The target is the mitochondrial Cx9C motif-containing protein 4 from leotiomyceta, or possibly one domain of it. The site on it combines helical surfaces with neighboring loops, and the binder is a nanobody that reaches it mainly through CDR3.

Target sequence: MPTNSLHIDVEAKPPCHPRACAIQDCLARNNYSEAKCQDAVQALYQCCQAFYQRHGNEASSPSCPQPSMLRLKLKQQDEAR

Starting nanobody: DVQLVESGGGLVQPGGSLRLSCAASGRTFSTYTMGWFRQAPGKAREFVVAISTDGRTYDAVSLEGRFTISRDNAKNTVYLQINSLRPEDTAVYYCASLPPAYDGFGYLEAFYTYWGQGTLVTVSS

Folding the sequences together gives this model.
């Protein structure tokens, strides 16, 4: 479960890093099955969305995909709801 | 522009084997992790295997080791050997490249930046 608020994780060093760590922990526990870790992956993408909204699409973090792919993944996430 | 072109797909019998190739253009190949993904009809695209720049490989555990990746940096080519093919392996297989800035995210398709057009593998009796 995510334990940090979004604004804390956006300001982490590097930005959103705690949510990237949560994905790696989940993958290790689940034999590297991305399907079992979708909640953690979605939480990272939400953090990366907030990061780009705050700092602009020219900013970068090694924990965040490029803005165009992030937008696609967030759209897919919304359509699955 | 970086281009990835998959080849080697086709119709195979269950239990058969197939070798796919992915030819890369440009200088991104030798510094990038390369991965294979697949998309079965009506399903989301899923991770298959990847190979890092130093030759380490990692794969989806559910595929039971039937998929082996290799790379030839001199030819800018990555290969996927598929053994013991099953009907559920029917899919379009995509090659993709992961920039070094995203090291550690090779299991997640969102971090791959360049993609091929795909090659179809059909497994049926």

All structures and outcomes here are computed rather than measured, so real binding may differ. Numbering runs sequentially along each chain, not by an antibody scheme. Every mutation is in the nanobody's CDR3, and each mutant is compared with the working design, the best so far.

Is there any binding benefit from Y112E, which replaces a tyrosine that grazes the target's M69? None; it is a predicted liability, and the mutant finds no reliable pose. So faint a contact hardly explains this, but the tyrosine may help support the loop.

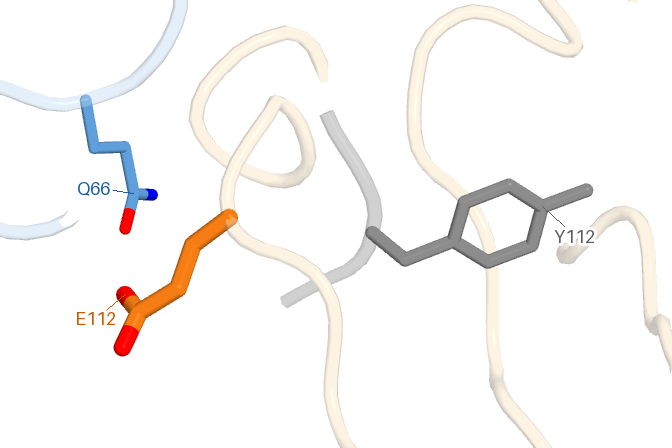
Y112E laid onto the earlier pose near Q66, with the old side chain gray, the new one orange and target residues blue. Throughout, dashed lines are the polar contacts of just the one model drawn; some don't hold up in repeat predictions, and the text doesn't count them.

Is binding lost with Y102S, where tyrosine rests on the target's P62 and C64 and hydrogen-bonds to the C64 backbone? Yes, predicted binding declines. Serine only brushes P62, and a new contact from the binder's Y107 to the target's L27 does not compensate. Serine is probably too short to reach the backbone partner.

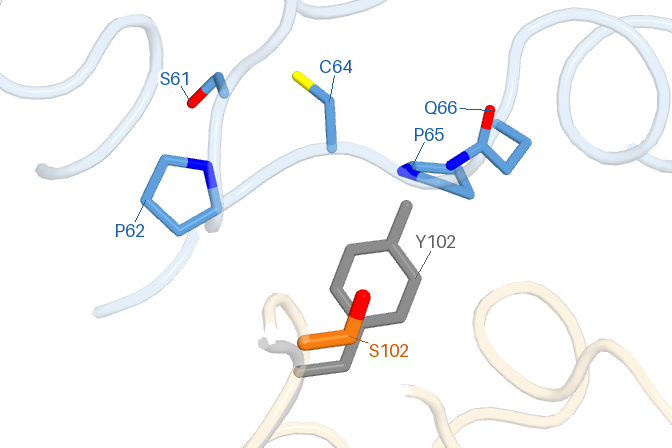
Y102S beside target residues S61, P62 and C64 to Q66.

Does F111M damage the interface, given that phenylalanine lies against the target's S63, C64 and P65? Yes, predicted binding suffers badly, and no dependable pose emerges. Methionine is also hydrophobic, but its flexible chain may be a poor substitute for a flat ring.

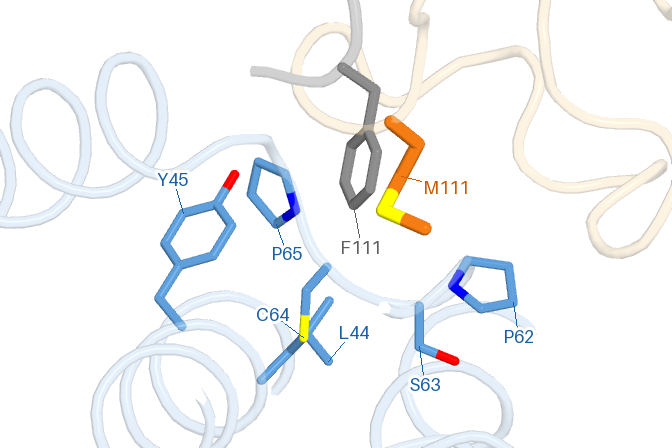
F111M with target residues L44, Y45 and P62 to P65.

Does G106V/L108I improve recognition, when the glycine has no steady partner and the leucine touches the target's I23 and E34? Yes, predicted recognition improves, and this becomes the working design. V106 still has no steady partner, while I108 adds the target's L27. The binder's E109 gains a backbone hydrogen bond to E34, and its T113 meets Q66. Better packing or a stiffer loop could be responsible, but this pair alone cannot apportion the credit.

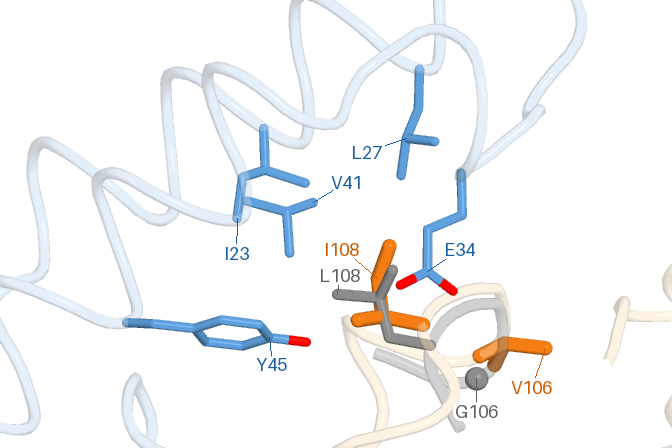
G106V/L108I with target residues I23, L27, E34, V41 and Y45.

Is there any benefit from A101I/E109Q? The alanine skims the target's P62, while the glutamate rests against K73, forms a salt bridge with it and makes that backbone bond to E34. None is predicted: the pair is a severe liability and has no reliable pose. Added bulk, lost charge or both could be the cause.

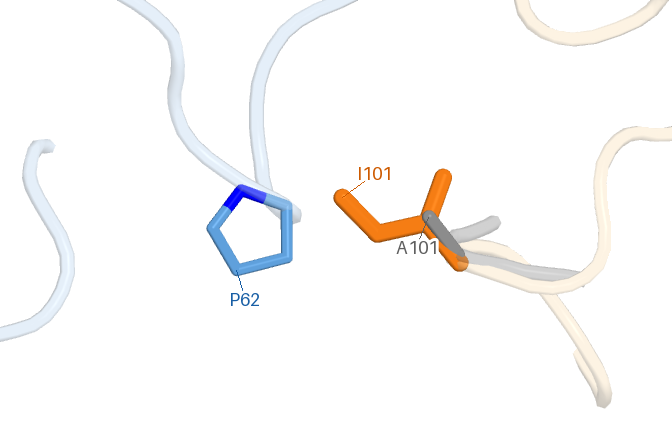
A101I laid onto the earlier pose near the target's P62.

Is binding lost with E109Q alone, at the glutamate that engages the target's K73 and E34? Yes, predicted binding falls sharply, again without a trustworthy pose. Glutamine is similar in size but neutral, which points to the salt bridge as important. This mutation could account for the previous result, leaving the effect of A101I unknown.

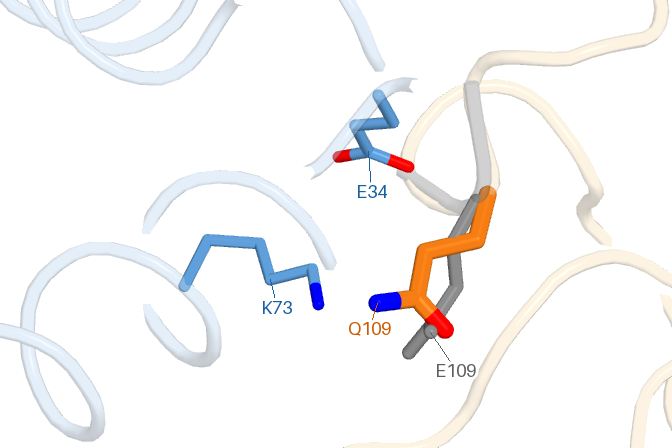
E109Q laid onto the earlier pose with the target's E34 and K73.

Does Y112F, which takes the hydroxyl off the tyrosine grazing the target's M69, harm the interface? Yes, binding is expected to suffer. F112 has no steady partner. The binder's V106 gains contact with A20 and I23, and its I108 with V41, but its Y102 and G104 lose their hydrogen bonds to C64 and Q24, and its F105 leaves S63. Together with Y112E, this suggests that the whole tyrosine helps position the loop.

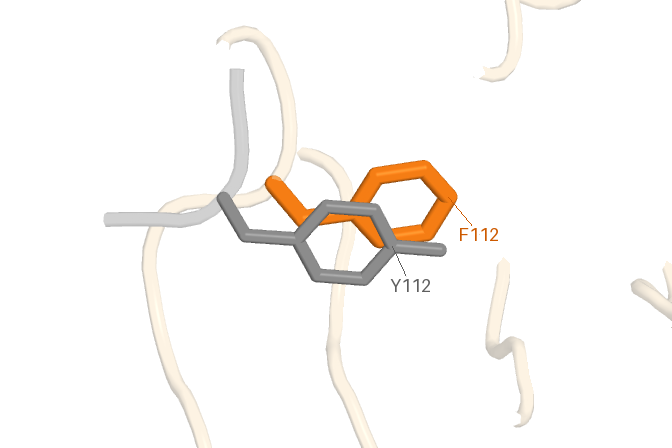
Y112F, with no target residue close enough to draw.

Does F111V improve recognition, replacing the ring that now touches the target's L44 as well as S63 to P65? No, predicted recognition is far worse, and the mutant has no settled pose. Like methionine, valine probably cannot cover the surface that the ring does.

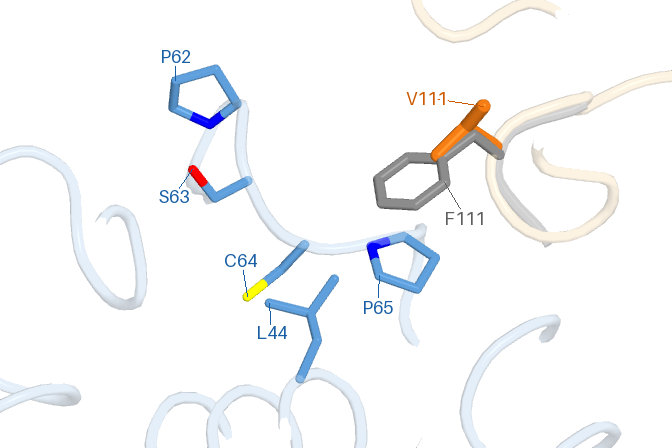
F111V laid onto the earlier pose with target residues L44 and P62 to P65.

Is there any benefit from G104R, at a glycine whose backbone hydrogen-bonds to the target's Q24? Yes, a predicted benefit, and the mutation joins the working design. Arginine keeps that bond and adds no steady contact, so the contacts do not explain the gain. Replacing glycine may restrain the loop.

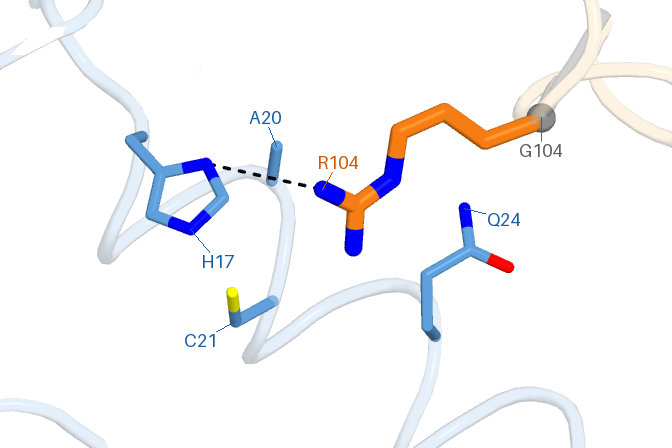
G104R with target residues H17, A20, C21 and Q24.

Is binding lost with A110G, which removes a methyl group nestled against the target's Y45, P65 and K73? No, predicted binding increases, and this too is carried forward. Glycine only skims those residues and M69, but the binder's V61, in the framework, now meets N31, its Y102 meets Q66 and its I108 meets V41. Less bulk or a freer backbone may let the nanobody seat more closely.

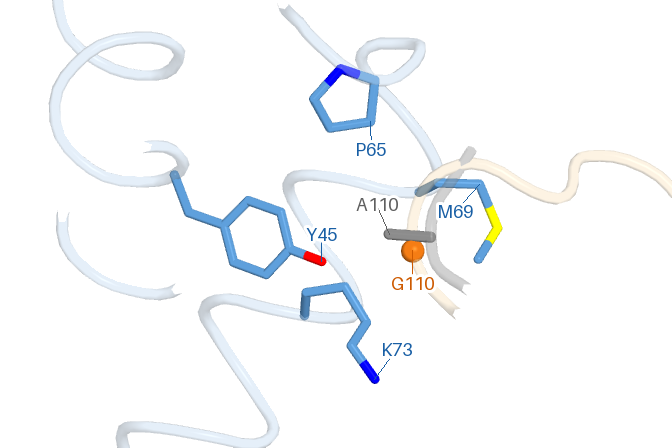
A110G with target residues Y45, P65, M69 and K73.

Does I108Y damage the interface, where isoleucine sits among the target's I23, L27, E34 and V41? Yes, binding is predicted to suffer greatly, with no credible pose. A large ring with a polar tip may not fit this mostly aliphatic patch.

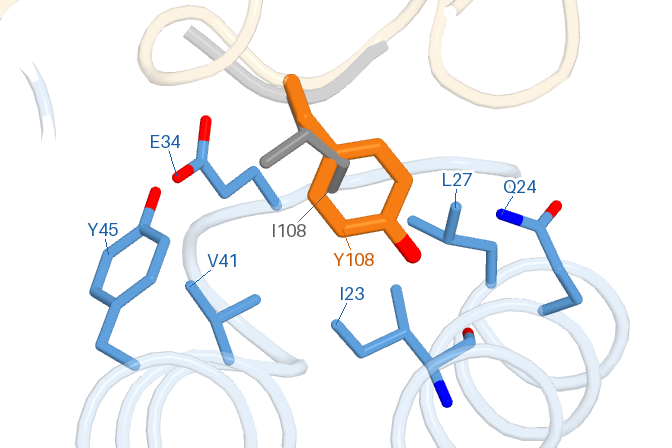
I108Y laid onto the earlier pose with target residues including I23, L27, E34 and V41.

Does Y102L improve recognition, now that the tyrosine touches the target's P62 and C64 to Q66 and hydrogen-bonds to the backbone at C64 and Q66? No, predicted recognition worsens. Leucine keeps only P62, suggesting that hydrophobic bulk cannot replace tyrosine's reach and hydrogen bonding.

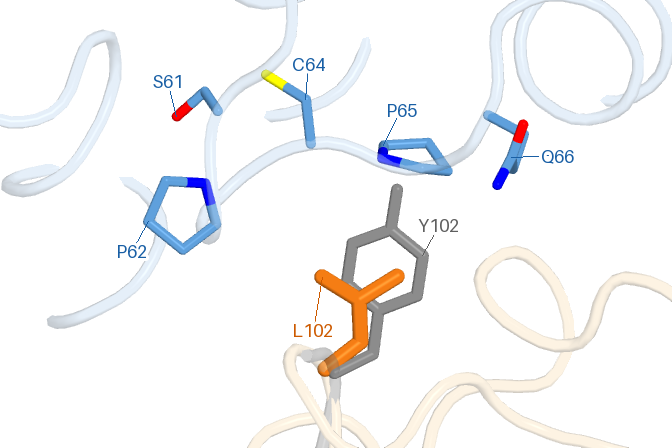
Y102L beside target residues S61, P62 and C64 to Q66.

Is there any benefit from Y102D, which puts an acid in place of that same loop-contacting tyrosine? None; it is an expected liability. Aspartate has no steady partner. The binder's R104 gains a hydrogen bond to the P62 backbone, but its V61 and T113 lose N31 and Q66. Like serine, aspartate seems too short despite being polar.

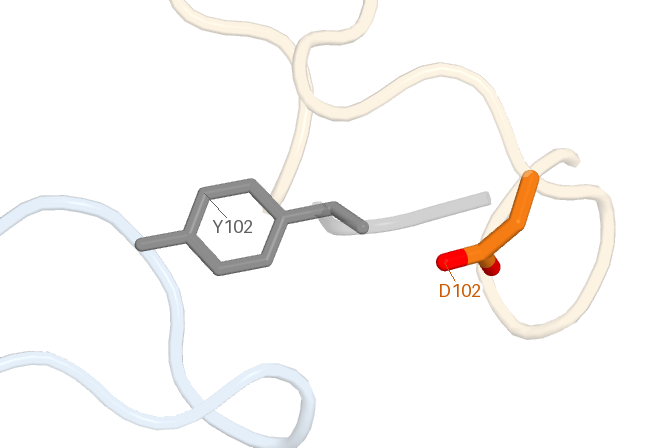
Y102D, with the old binder laid onto the new pose and no target residue close enough to draw.

Is binding lost with Y102N/F111W, which changes both rings lying along the target's P62 to Q66 stretch, the second also touching L44? Yes, predicted binding drops steeply, and no reliable pose remains. Asparagine may be too short and tryptophan too large, but neither is tested alone.

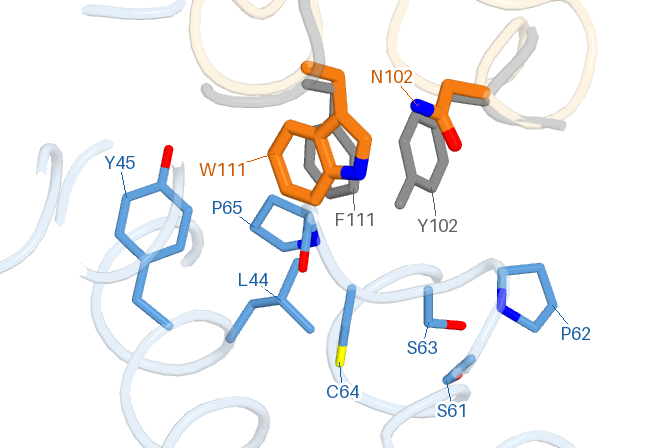
Y102N/F111W with target residues L44, Y45 and S61 to P65.

Does A101K disturb the interface, at the alanine that skims the target's P62? No, predicted binding holds about level, and the working design keeps its alanine. Lysine likewise only brushes P62, so its charged end probably points into solvent.

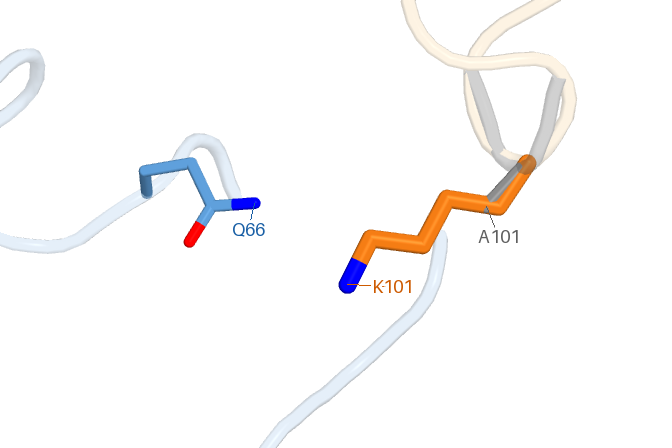
A101K near the target's Q66.

Does I108L, restoring the original leucine where isoleucine touches the target's I23, L27, E34 and V41, improve recognition? No, predicted recognition is much worse. Leucine loses V41 while keeping the others, and the binder's E109 gains packing against K73. The drop is large for so small a contact change, but it suggests that branching matters, and it isolates isoleucine's advantage in this background.

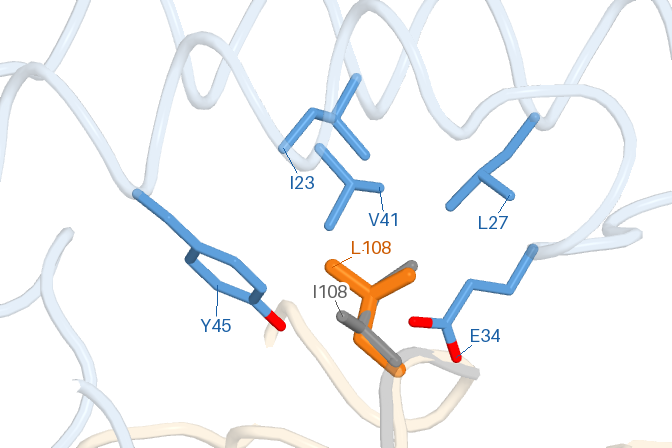
I108L with target residues I23, L27, E34, V41 and Y45.

Is there any benefit from I108H, at the same isoleucine amid the target's I23, L27, E34 and V41? None; it is predicted to be a severe liability, without a dependable pose. A flat, polar ring presumably matches neither the shape nor the chemistry of this patch.

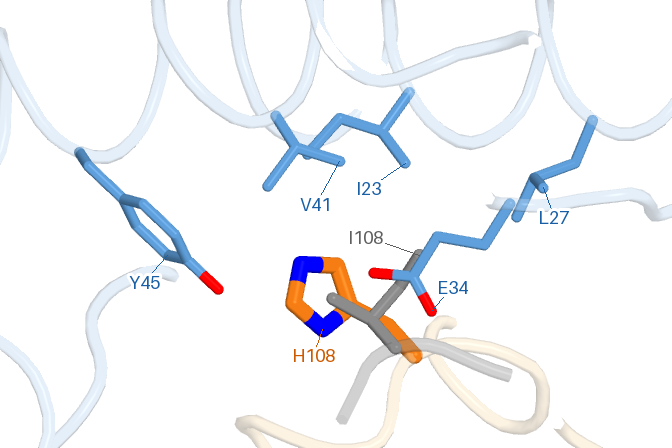
I108H laid onto the earlier pose with target residues I23, L27, E34, V41 and Y45.

The best design overall carries G104R/G106V/L108I/A110G. It is predicted to bind far better than the starting nanobody, and its interface is modelled with confidence.

Final nanobody: DVQLVESGGGLVQPGGSLRLSCAASGRTFSTYTMGWFRQAPGKAREFVVAISTDGRTYDAVSLEGRFTISRDNAKNTVYLQINSLRPEDTAVYYCASLPPAYDRFVYIEGFYTYWGQGTLVTVSS

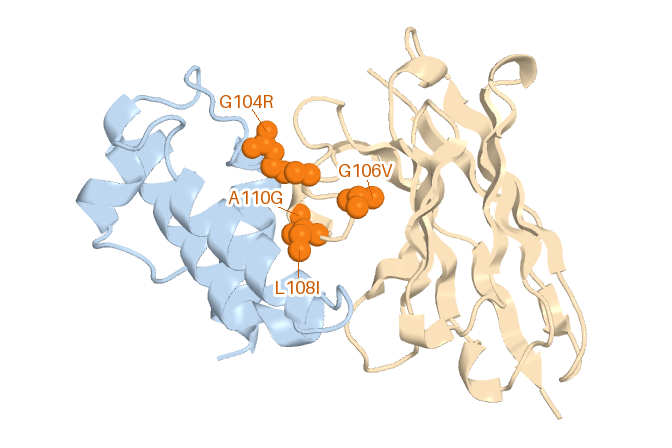
The final complex, with the target pale blue, the binder pale orange and side chains that differ from the start as orange spheres.

For this target, the predictions favor aromatic rings along its P62 to Q66 loop: the binder's Y102, which packs and hydrogen-bonds to the backbone, and F111, which also reaches L44. They favor isoleucine at binder position 108 against I23, L27 and V41, and glutamate at 109 to pair with K73, even though it lies near the like-charged E34. The binder's F105, Y107, T113 and V61 also make contact, but are not varied.

Around these anchors, the predictions prefer glycine at 110, arginine at 104 and tyrosine at 112, perhaps for their effects on the loop. Position 101 tolerates lysine, and V106 is never assessed alone. They argue against non-aromatic replacements at 102 or 111, neutralizing 109, changing Y112 to glutamate or phenylalanine, and placing a polar ring or even leucine at 108.